Client: The target is the Fe-S cluster assembly protein HesB from Thermomonosporaceae.

Target sequence: MNTTDLPLPDLDVPGGDLAFVLGVLFNQRVRAELAWSAPGRLADRHGGLDVATLADADPARLQEMMRRPPAVHPFAATMAARVIGVCARLQAEHGGRAAALWDDHPSAEVLAQRLTTLPGIGVHKANVAVALLRDHYGLPLADGGSFTARALAACPRLRQVLMT

Starting minibinder: MTRREEALDFIELYFSFLGEDPEEKLTEQEINNLADEYSKGVDDLGLSPEEAGEKLVDAIEEIFEAKQ

Predicted structure:
């Protein structure tokens, strides 16, 4: 993956919204290109990305699936628990839909706050997510102008994605 | 599992994630040094296995950068 493009998911296909959230989650201490391809790798093994199914997944079985070569993530135990936790939160509080985080057209700051309630998504990952949703995907997020700079401070690799 | 075995298991996992073969990218001496650093991190510095794994990723990427 030495290309200039990150394999960002298509939000409009089934599971694409969850794939986006998981790509944000997985982009930790690994090459960004591989982090963003990892949700697709998980989907292929799991038979798609379904919030309800992943929320109820057995942690040990999910971890083992994620460890199968080529591994979905090198920190498979932690990330399996976080995938389950993210999906459990989406199920309990967002109608089982990742897109519900943003499709009521919140302000950028409200969206960032929502994202930080998800296990494994802190302020830096939330800034990256908001900037991508606003600048790359074109979502109408009010008061989001500072998020491009915040995202680049957290993840300079995004320069070629956010500055096009 | 010994500390060395833990380190080697993580290296295999990381290279599996990369889609690469550790024996093609790392010398035996580099692998031994990485395993030693992992063991010292856990046994001597009190790092969790995850923290020691994170340091292994950093060390591997530094080796790659030095070879470019």
């Amino acid at each position: 993956m030495n290309t200039t493009d990150l394999p960002l998911p298509d939000l409009d296909v089934p599971g694409g919204d969850l794939a986006f959230v998981l790509g944000v989650l997985f982009n930790q201490r690994v090459r960004a290109e591989l982090a963003w391809s990892a949700p697709g790798r998980l989907a292929d093994r799991h038979g798609g990305l379904d919030v309800a199914t992943l929320a109820d997944a057995d942690p040990a079985r999910l971890q083992e699936m994620m460890r199968r070569p080529p591994a979905v993530h090198p920190f498979a135990a932690t990330m399996a628990a976080r995938v389950i936790g993210v999906c459990a939160r989406l199920q309990a509080e967002h109608g089982g839909r990742a897109a519900a985080l943003w499709d009521d057209h919140p302000s950028a700051e409200v969206l960032a706050q929502r994202l930080t309630t998800l296990p494994g998504i802190g302020v830096h990952k939330a800034n990256v997510a908001v900037a991508l949703l606003r600048d790359h995907y074109g979502l109408p997020l009010a008061d989001g102008g500072s998020f491009t700079a915040r995202a680049l401070a957290a993840c300079p690799r995004l320069r070629q994605v956010l500055m096009t | 599992m010994t500390r060395r075995e833990e380190a080697l298991d993580f290296i295999e996992l990381y290279f599996s994630f990369l889609g690469e073969d550790p024996e093609e990218k790392l010398t035996e001496q580099e692998i031994n040094n990485l395993a030693d650093e992992y063991s010292k991190g856990v046994d001597d510095l009190g790092l969790s296995p995850e923290e020691a794994g994170e340091k292994l990723v950093d060390a591997i990427e530094e080796i790659f950068e030095a070879k470019q």

Consultant: Every structure and outcome here is a computer prediction, with nothing measured in a lab.

Client: What do the binder replacements Phe10Leu and Gly53Val do?

Consultant: They are predicted to weaken binding greatly, so the starting design remains the parent. There, Phe10 in helix 1 rests against target Pro74 and Phe75, and Gly53 in helix 3 grazes the same Phe75. The variant has no reliable pose, so I can only infer lost aromatic contact, crowding, or both.

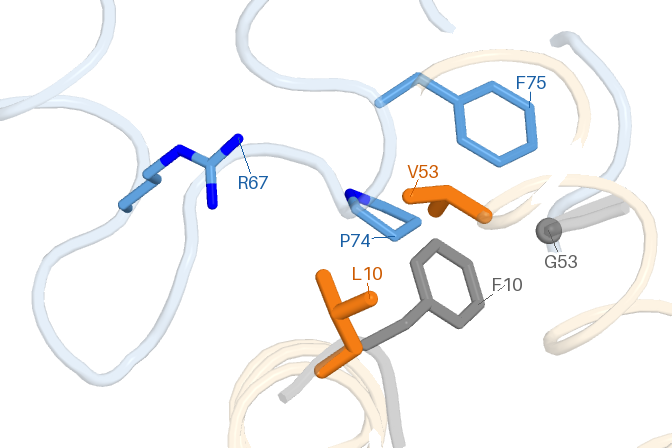
Phe10Leu and Gly53Val near target Arg67, Pro74 and Phe75, with old side chains gray, new ones orange and target residues blue. Here and below, any dashes link polar atoms that lie close in one sampled model; the discussion ignores those that don't recur across predictions.

Client: What about Leu13Val, Tyr14Arg and Asp58Ser?

Consultant: This variant underperforms badly in silico and is dropped. The parent's Leu13 lies against target Arg67, Ala71 and Pro74, its Tyr14 also meets that proline, and its Asp58 forms a salt bridge with target Arg29. Serine cannot supply that charge, but without a dependable pose no single replacement can be blamed.

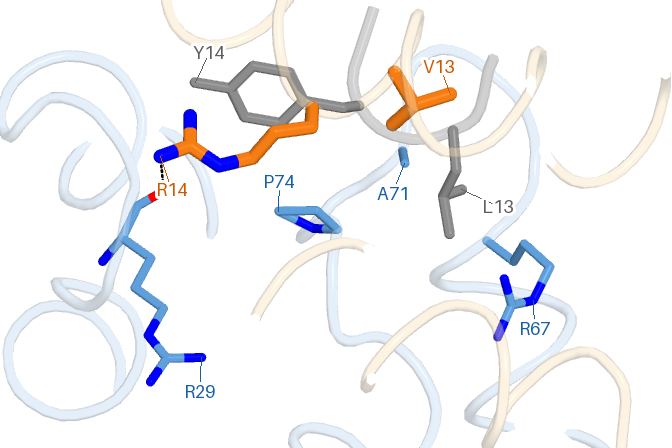
Leu13Val and Tyr14Arg with target Arg29, Arg67, Ala71 and Pro74.

Client: And Leu18Glu, Gly53Gln and Glu61Ile?

Consultant: Binding is predicted to be severely impaired, and the parent stays. Target Arg31 originally has binder Leu18 against it and a salt bridge to binder Glu61. The replacements swap those nonpolar and acidic roles while adding bulk beside target Phe75, and no trustworthy complex emerges to show which matters.

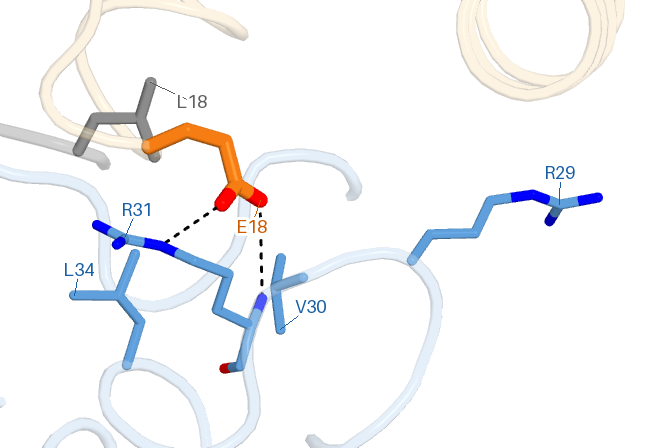
Leu18Glu with target Arg29, Val30, Arg31 and Leu34.

Client: How do Leu13Phe, Glu37Met and Gly53Lys fare?

Consultant: They underperform heavily in silico and are discarded. Binder Glu37, in helix 2, has no lasting target contact, whereas positions 13 and 53 face target Pro74 and Phe75 respectively. Larger side chains may not fit against that loop, though the variant's placement is too uncertain to tell.

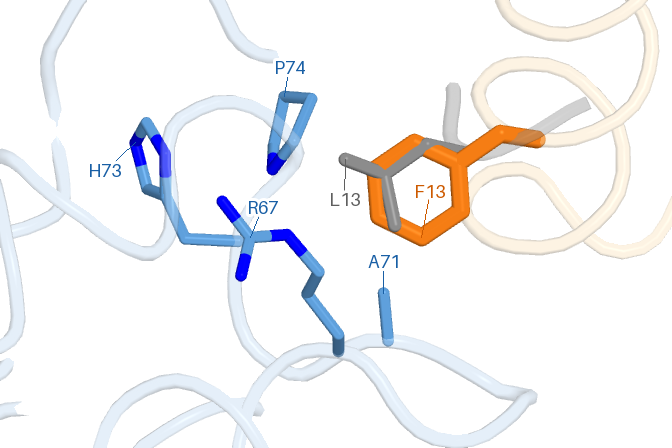
Leu13Phe with target Arg67, Ala71, His73 and Pro74.

Client: What happens with Tyr14Arg, Phe17Met and Glu54Ile?

Consultant: Predicted binding weakens sharply, so none is kept. The parent's Phe17 nestles among target Val30, Leu34 and the loop from Ala71 to Pro74, while its Glu54 lies against target Arg29 and Phe75. Losing the rings at binder positions 14 and 17 plausibly removes broad nonpolar contact, but the new contacts cannot be modelled reliably.

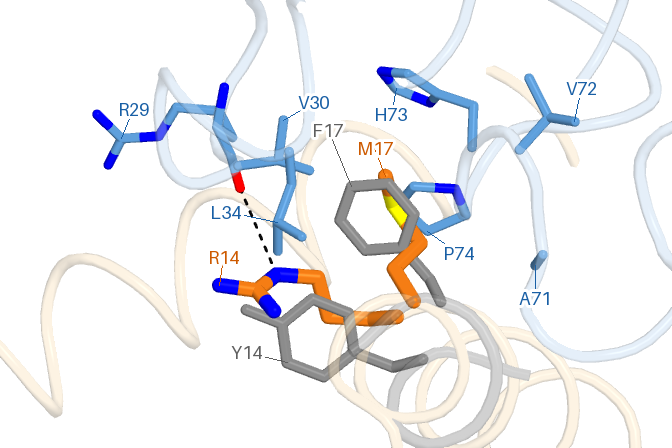
Phe17Met and Tyr14Arg with target Arg29, Val30, Leu34 and Ala71 through Pro74.

Client: What about Glu12Arg with Leu13Val?

Consultant: The pair is predicted to improve binding, and this variant becomes the parent. Binder position 12 has no steady target contact before or after. Val13 only brushes target Arg67, Ala71 and Pro74, where leucine sits more snugly. These contacts don't explain the gain, and neither replacement can take the credit alone.

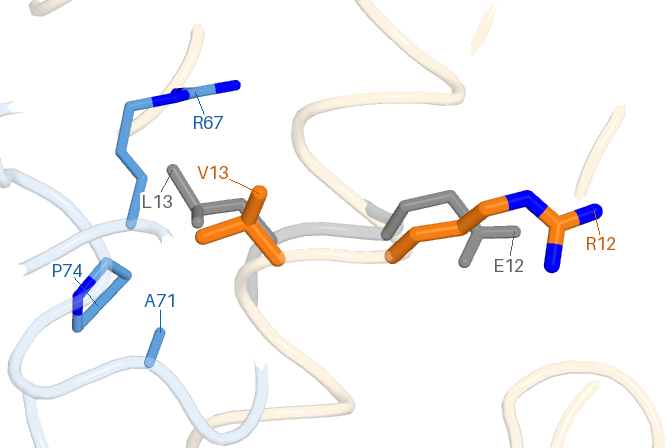
Leu13Val and Glu12Arg with target Arg67, Ala71 and Pro74.

Client: On that parent, what do Tyr14Thr and Gly53Tyr do?

Consultant: They are predicted to impair binding greatly and are dropped. Threonine may be too short to reach target Pro74 as binder Tyr14 does, and tyrosine at 53 needs far more room than glycine beside target Phe75. Both ideas are inferences, since the variant finds no convincing pose.

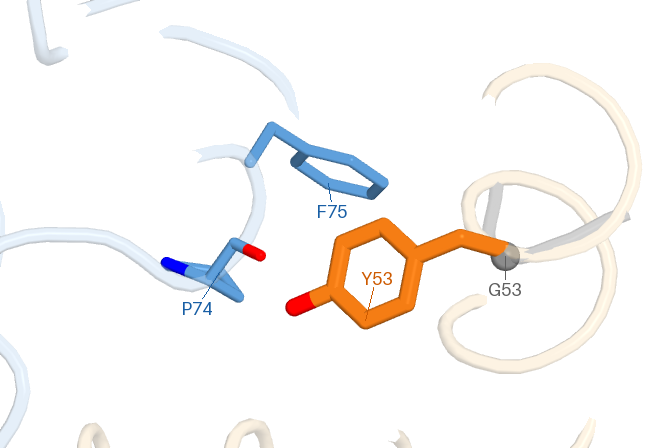
Gly53Tyr, overlaid on the parent's pose, with target Pro74 and Phe75.

Client: And Asp9Arg, Val13Asp and Ser16Ala?

Consultant: In silico, this variant underperforms by a wide margin, so the parent stands. Binder Asp9 forms a salt bridge with target Arg67, and binder Ser16 touches target Pro69 and hydrogen-bonds to the target's Ala71 backbone. The new arrangement is unresolved, but arginine reverses the charge, alanine lacks the hydroxyl, and aspartate brings charge to a partly nonpolar spot.

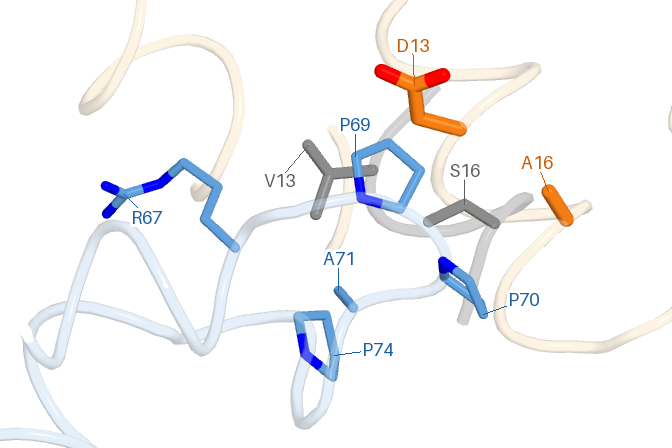
Ser16Ala and Val13Asp with target Arg67, Pro69, Pro70, Ala71 and Pro74.

Client: How about Tyr14Phe, Glu50Tyr and Val57Glu?

Consultant: They are predicted to weaken binding drastically and are left behind. In the parent, Tyr14 meets target Pro74, Glu50 hydrogen-bonds to target Thr78, and Val57 leans on target Phe75. A carboxylate against that phenylalanine could be costly, as could losing the hydrogen bond, but there is no credible pose to check.

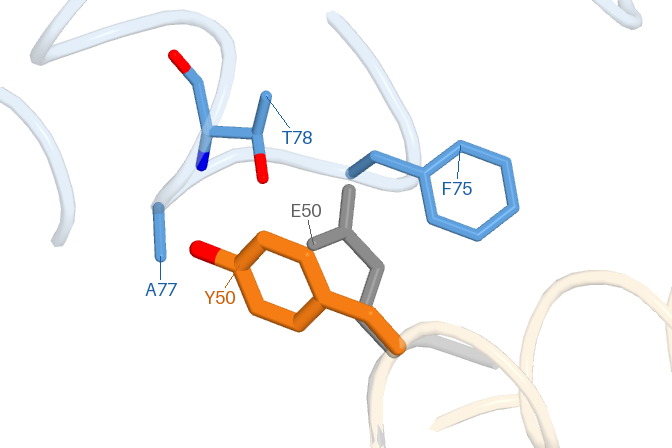
Glu50Tyr, overlaid on the parent's pose, with target Phe75, Ala77 and Thr78.

Client: What happens with Glu23Ala, Glu37Leu and Gly53Ala?

Consultant: This variant outperforms the parent in silico and takes its place. Binder positions 23, in a loop, and 37 make no steady target contact in either design. Ala53 grazes target Phe75 as glycine does, and binder Arg12 now sits near the like-charged target Arg67. The contacts offer no clear cause. Alanine favors helices more than glycine and might steady helix 3, but its effect isn't isolated.

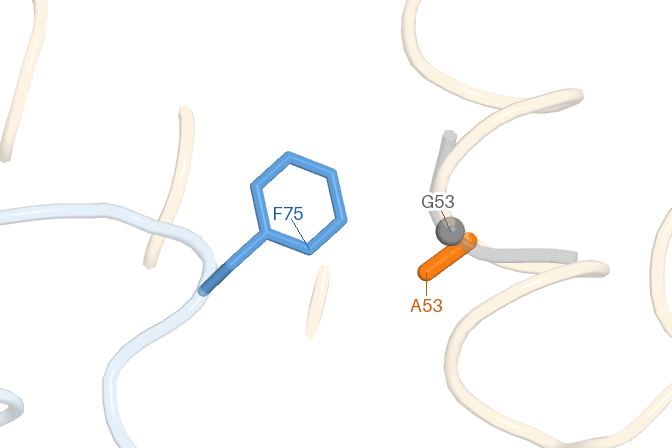
Gly53Ala beside target Phe75.

Client: What do Glu20Asp, Glu54Arg and Phe64Tyr do?

Consultant: They are predicted to impair binding and aren't retained. Binder Glu54 lies against target Arg29 and hydrogen-bonds to it through its own backbone. Arg54 keeps contact with target Phe75 but loses that bond and puts positive charge by Arg29, suggesting repulsion. Meanwhile, binder Asp20 loses a faint contact with target Arg31, and Tyr64 presses more closely on it.

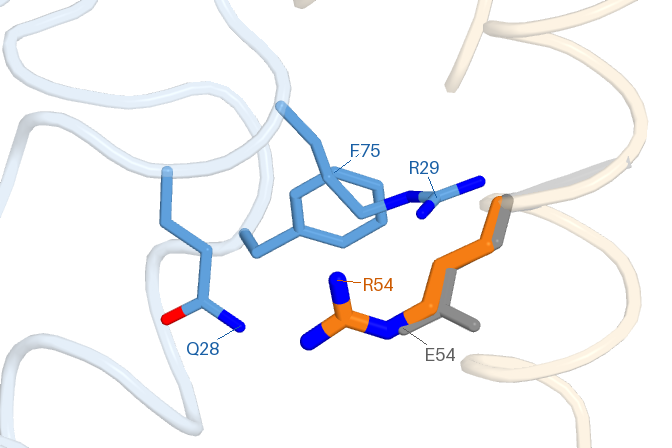
Glu54Arg with target Gln28, Arg29 and Phe75.

Client: And Phe17Leu with Glu50Asp?

Consultant: Predicted binding weakens greatly, leaving the parent in place. Binder Leu17 still reaches target Ala71, His73 and Pro74 but loses Val30, Leu34 and Val72. Binder Ser16 also loses its hydrogen bond, and Arg12 no longer sits near target Arg67. Since Asp50 preserves the contacts with target Phe75 and Thr78, the missing ring is the likelier cause.

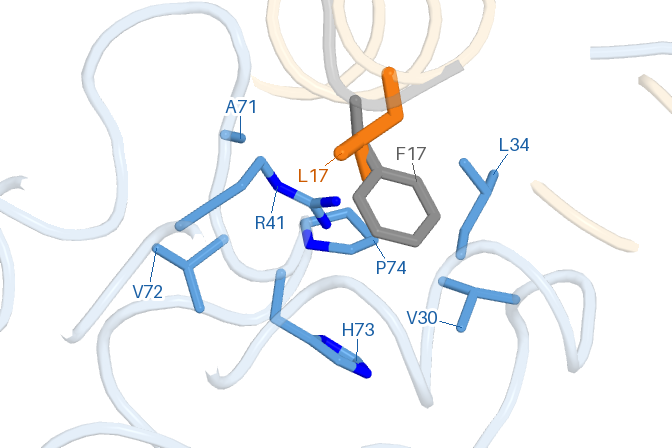
Phe17Leu with target Val30, Leu34, Arg41 and Ala71 through Pro74.

Client: How do Asp9Glu and Asp58Lys fare?

Consultant: The pair underperforms in silico and is set aside. Binder Glu9 maintains the salt bridge to target Arg67, whereas Lys58 trades the bridge to target Arg29 for neighboring positive charges. That reversal probably accounts for the decline, though the longer acid at 9 could contribute.

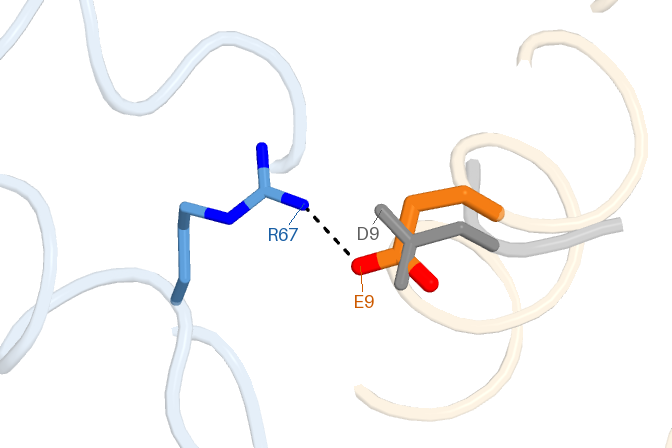
Asp9Glu beside target Arg67.

Client: What about Ala53Val, Asp58Tyr and Phe64Val?

Consultant: Binding is predicted to be much impaired, so the parent stays. Binder Val53 makes fuller contact with target Phe75, but binder Glu50 loses its own contact with that ring. Tyr58 merely skims target Arg29 in place of a salt bridge, and Val64 loses a light touch on target Arg31. Closer contact at one position need not make a better interface.

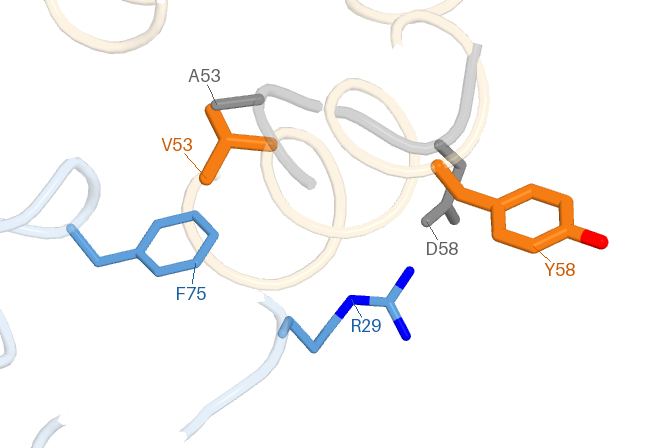
Asp58Tyr and Ala53Val with target Arg29 and Phe75.

Client: And Phe17Tyr, Glu54Trp and Glu61Leu?

Consultant: Together they are predicted to weaken binding, and none carries forward. Binder Tyr17 meets the same target residues as phenylalanine. Trp54 stays against target Arg29 and Phe75 but lacks the backbone hydrogen bond, and Leu61 gives up a glancing contact with target Arg31. Removing acids near these arginines may hurt, as may placing a hydroxyl in a nonpolar pocket.

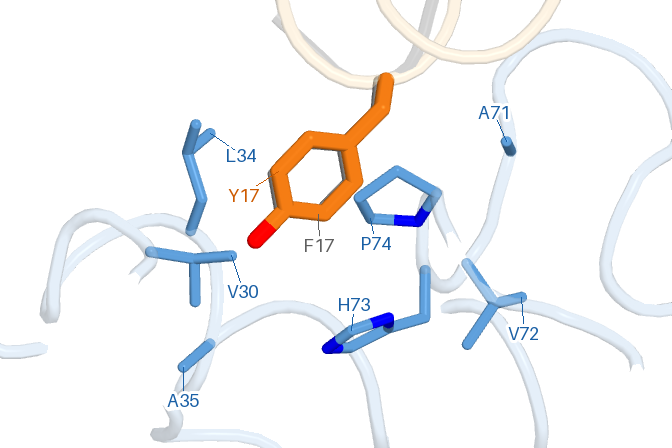
Phe17Tyr with target Val30, Leu34, Ala35 and Ala71 through Pro74.

Client: What do Val13Thr and Glu20Leu do?

Consultant: They underperform in silico and are dropped. Binder Thr13 settles against target Pro74, replacing valine's light contacts with target Arg67, Ala71 and Pro74. Leu20 loses touch with target Arg31, and binder Arg12 is no longer near Arg67. Added polarity at 13 or the lost acid at 20 could be responsible.

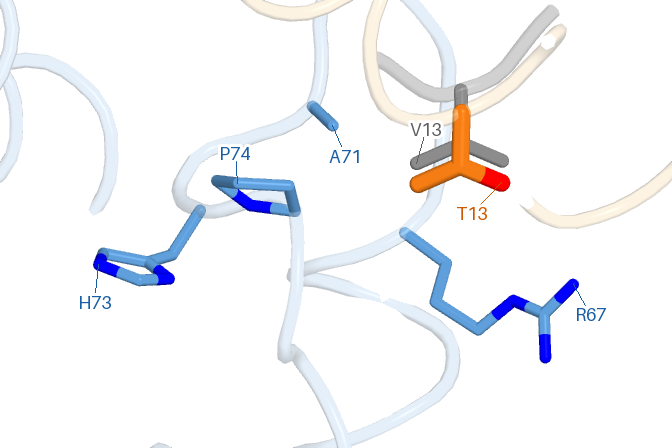
Val13Thr with target Arg67, Ala71, His73 and Pro74.

Client: How about Phe10Leu, Phe17Tyr and Leu18Asn?

Consultant: They are predicted to impair binding severely, and the parent is unchanged. No reliable pose emerges. Because Tyr17 holds its pocket in an earlier variant, suspicion falls more on losing binder Phe10 against target Pro74 and Phe75, or binder Leu18 against target Arg31.

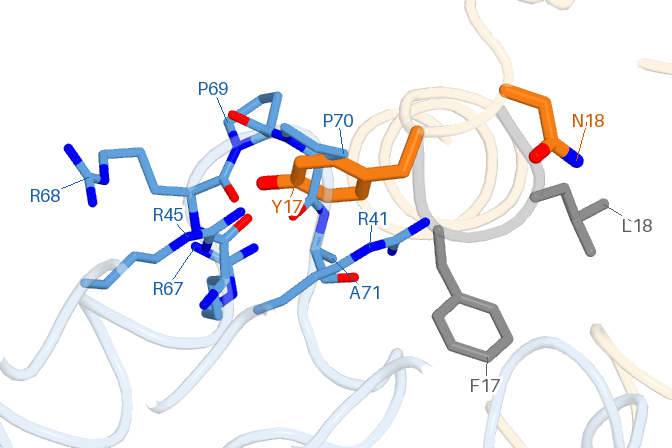
Phe17Tyr and Leu18Asn, overlaid on the parent's pose, with target Arg41, Arg45 and Arg67 through Ala71.

Client: What happens with Val42Phe, Glu54Gln and Phe64Leu?

Consultant: Predicted binding is essentially unchanged, so the parent is kept. Binder Gln54 remains against target Arg29 and Phe75, now hydrogen-bonding to the arginine's backbone, which suggests position 54 can do without a negative charge. Binder position 42 still has no steady target contact, and Leu64 brushes target Arg31 as phenylalanine does.

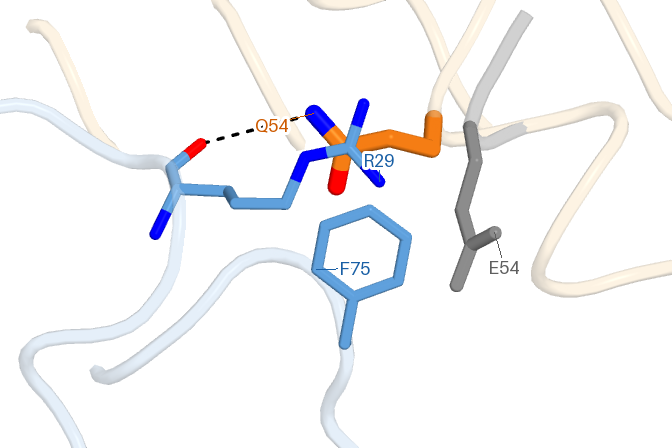
Glu54Gln with target Arg29 and Phe75.

Client: And Val13Leu, Leu45Glu and Phe64Leu?

Consultant: This variant performs on a par with the parent in silico and isn't adopted. Binder Leu13 sits more firmly on target Arg67 and Pro74, while Ser16 loses contact with target Pro69 and Arg12 is no longer close to target Arg67. Binder position 45 stays off the interface, and 64 still skims target Arg31. Gains and losses may cancel.

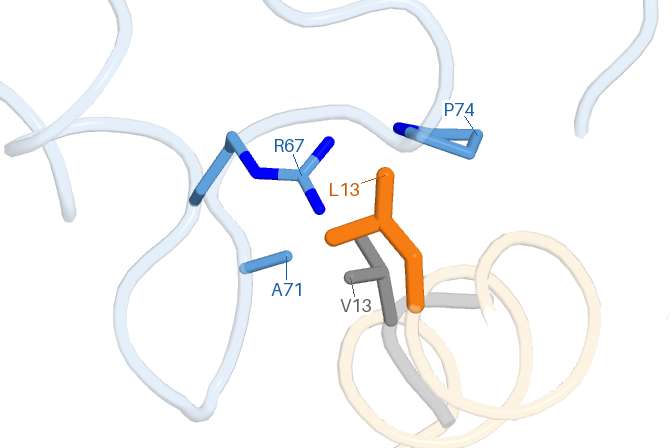
Val13Leu with target Arg67, Ala71 and Pro74.

Client: Which design is best overall?

Consultant: The one carrying Glu12Arg, Leu13Val, Glu23Ala, Glu37Leu and Gly53Ala. Together these are predicted to strengthen binding greatly over the start, and the interface is modelled with confidence.

Final sequence: MTRREEALDFIRVYFSFLGEDPAEKLTEQEINNLADLYSKGVDDLGLSPEEAAEKLVDAIEEIFEAKQ

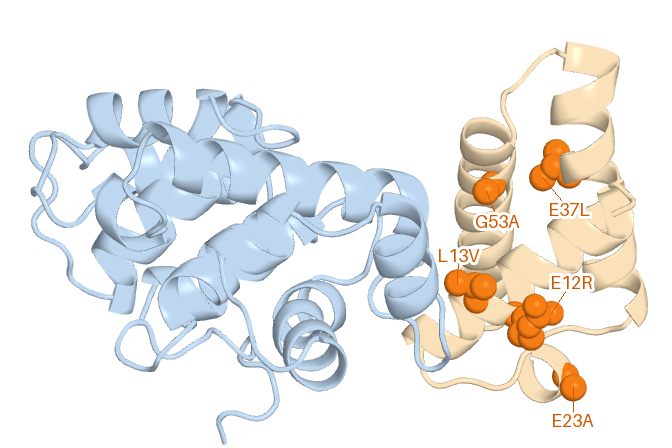
The final complex, with the target pale blue, the binder pale orange and side chains that differ from the start as orange spheres.

Client: So what does this target want from a binder?

Consultant: The predictions favor a nonpolar center with polar partners around it, although the replacements come in groups, so individual preferences are inferred. On helix 1, that means Phe17 between target Val30, Leu34 and the Ala71 to Pro74 loop, aromatic rings at 10 and 14 against target Pro74, and Leu18 along target Arg31. Binder Phe10 and Val57 cover target Phe75. Valine or leucine suits binder position 13, and 53 does best kept small, with alanine in the best design.

Around that center, they favor acids at binder positions 9 and 58 for target Arg67 and Arg29 respectively, Ser16 for the target's Ala71 backbone, Glu50 for target Thr78, and glutamate or glutamine at 54. They disfavor variants that remove the central rings, go larger than alanine at 53, put charge at 13 or 57, or point a positive side chain from 54 or 58 at target Arg29.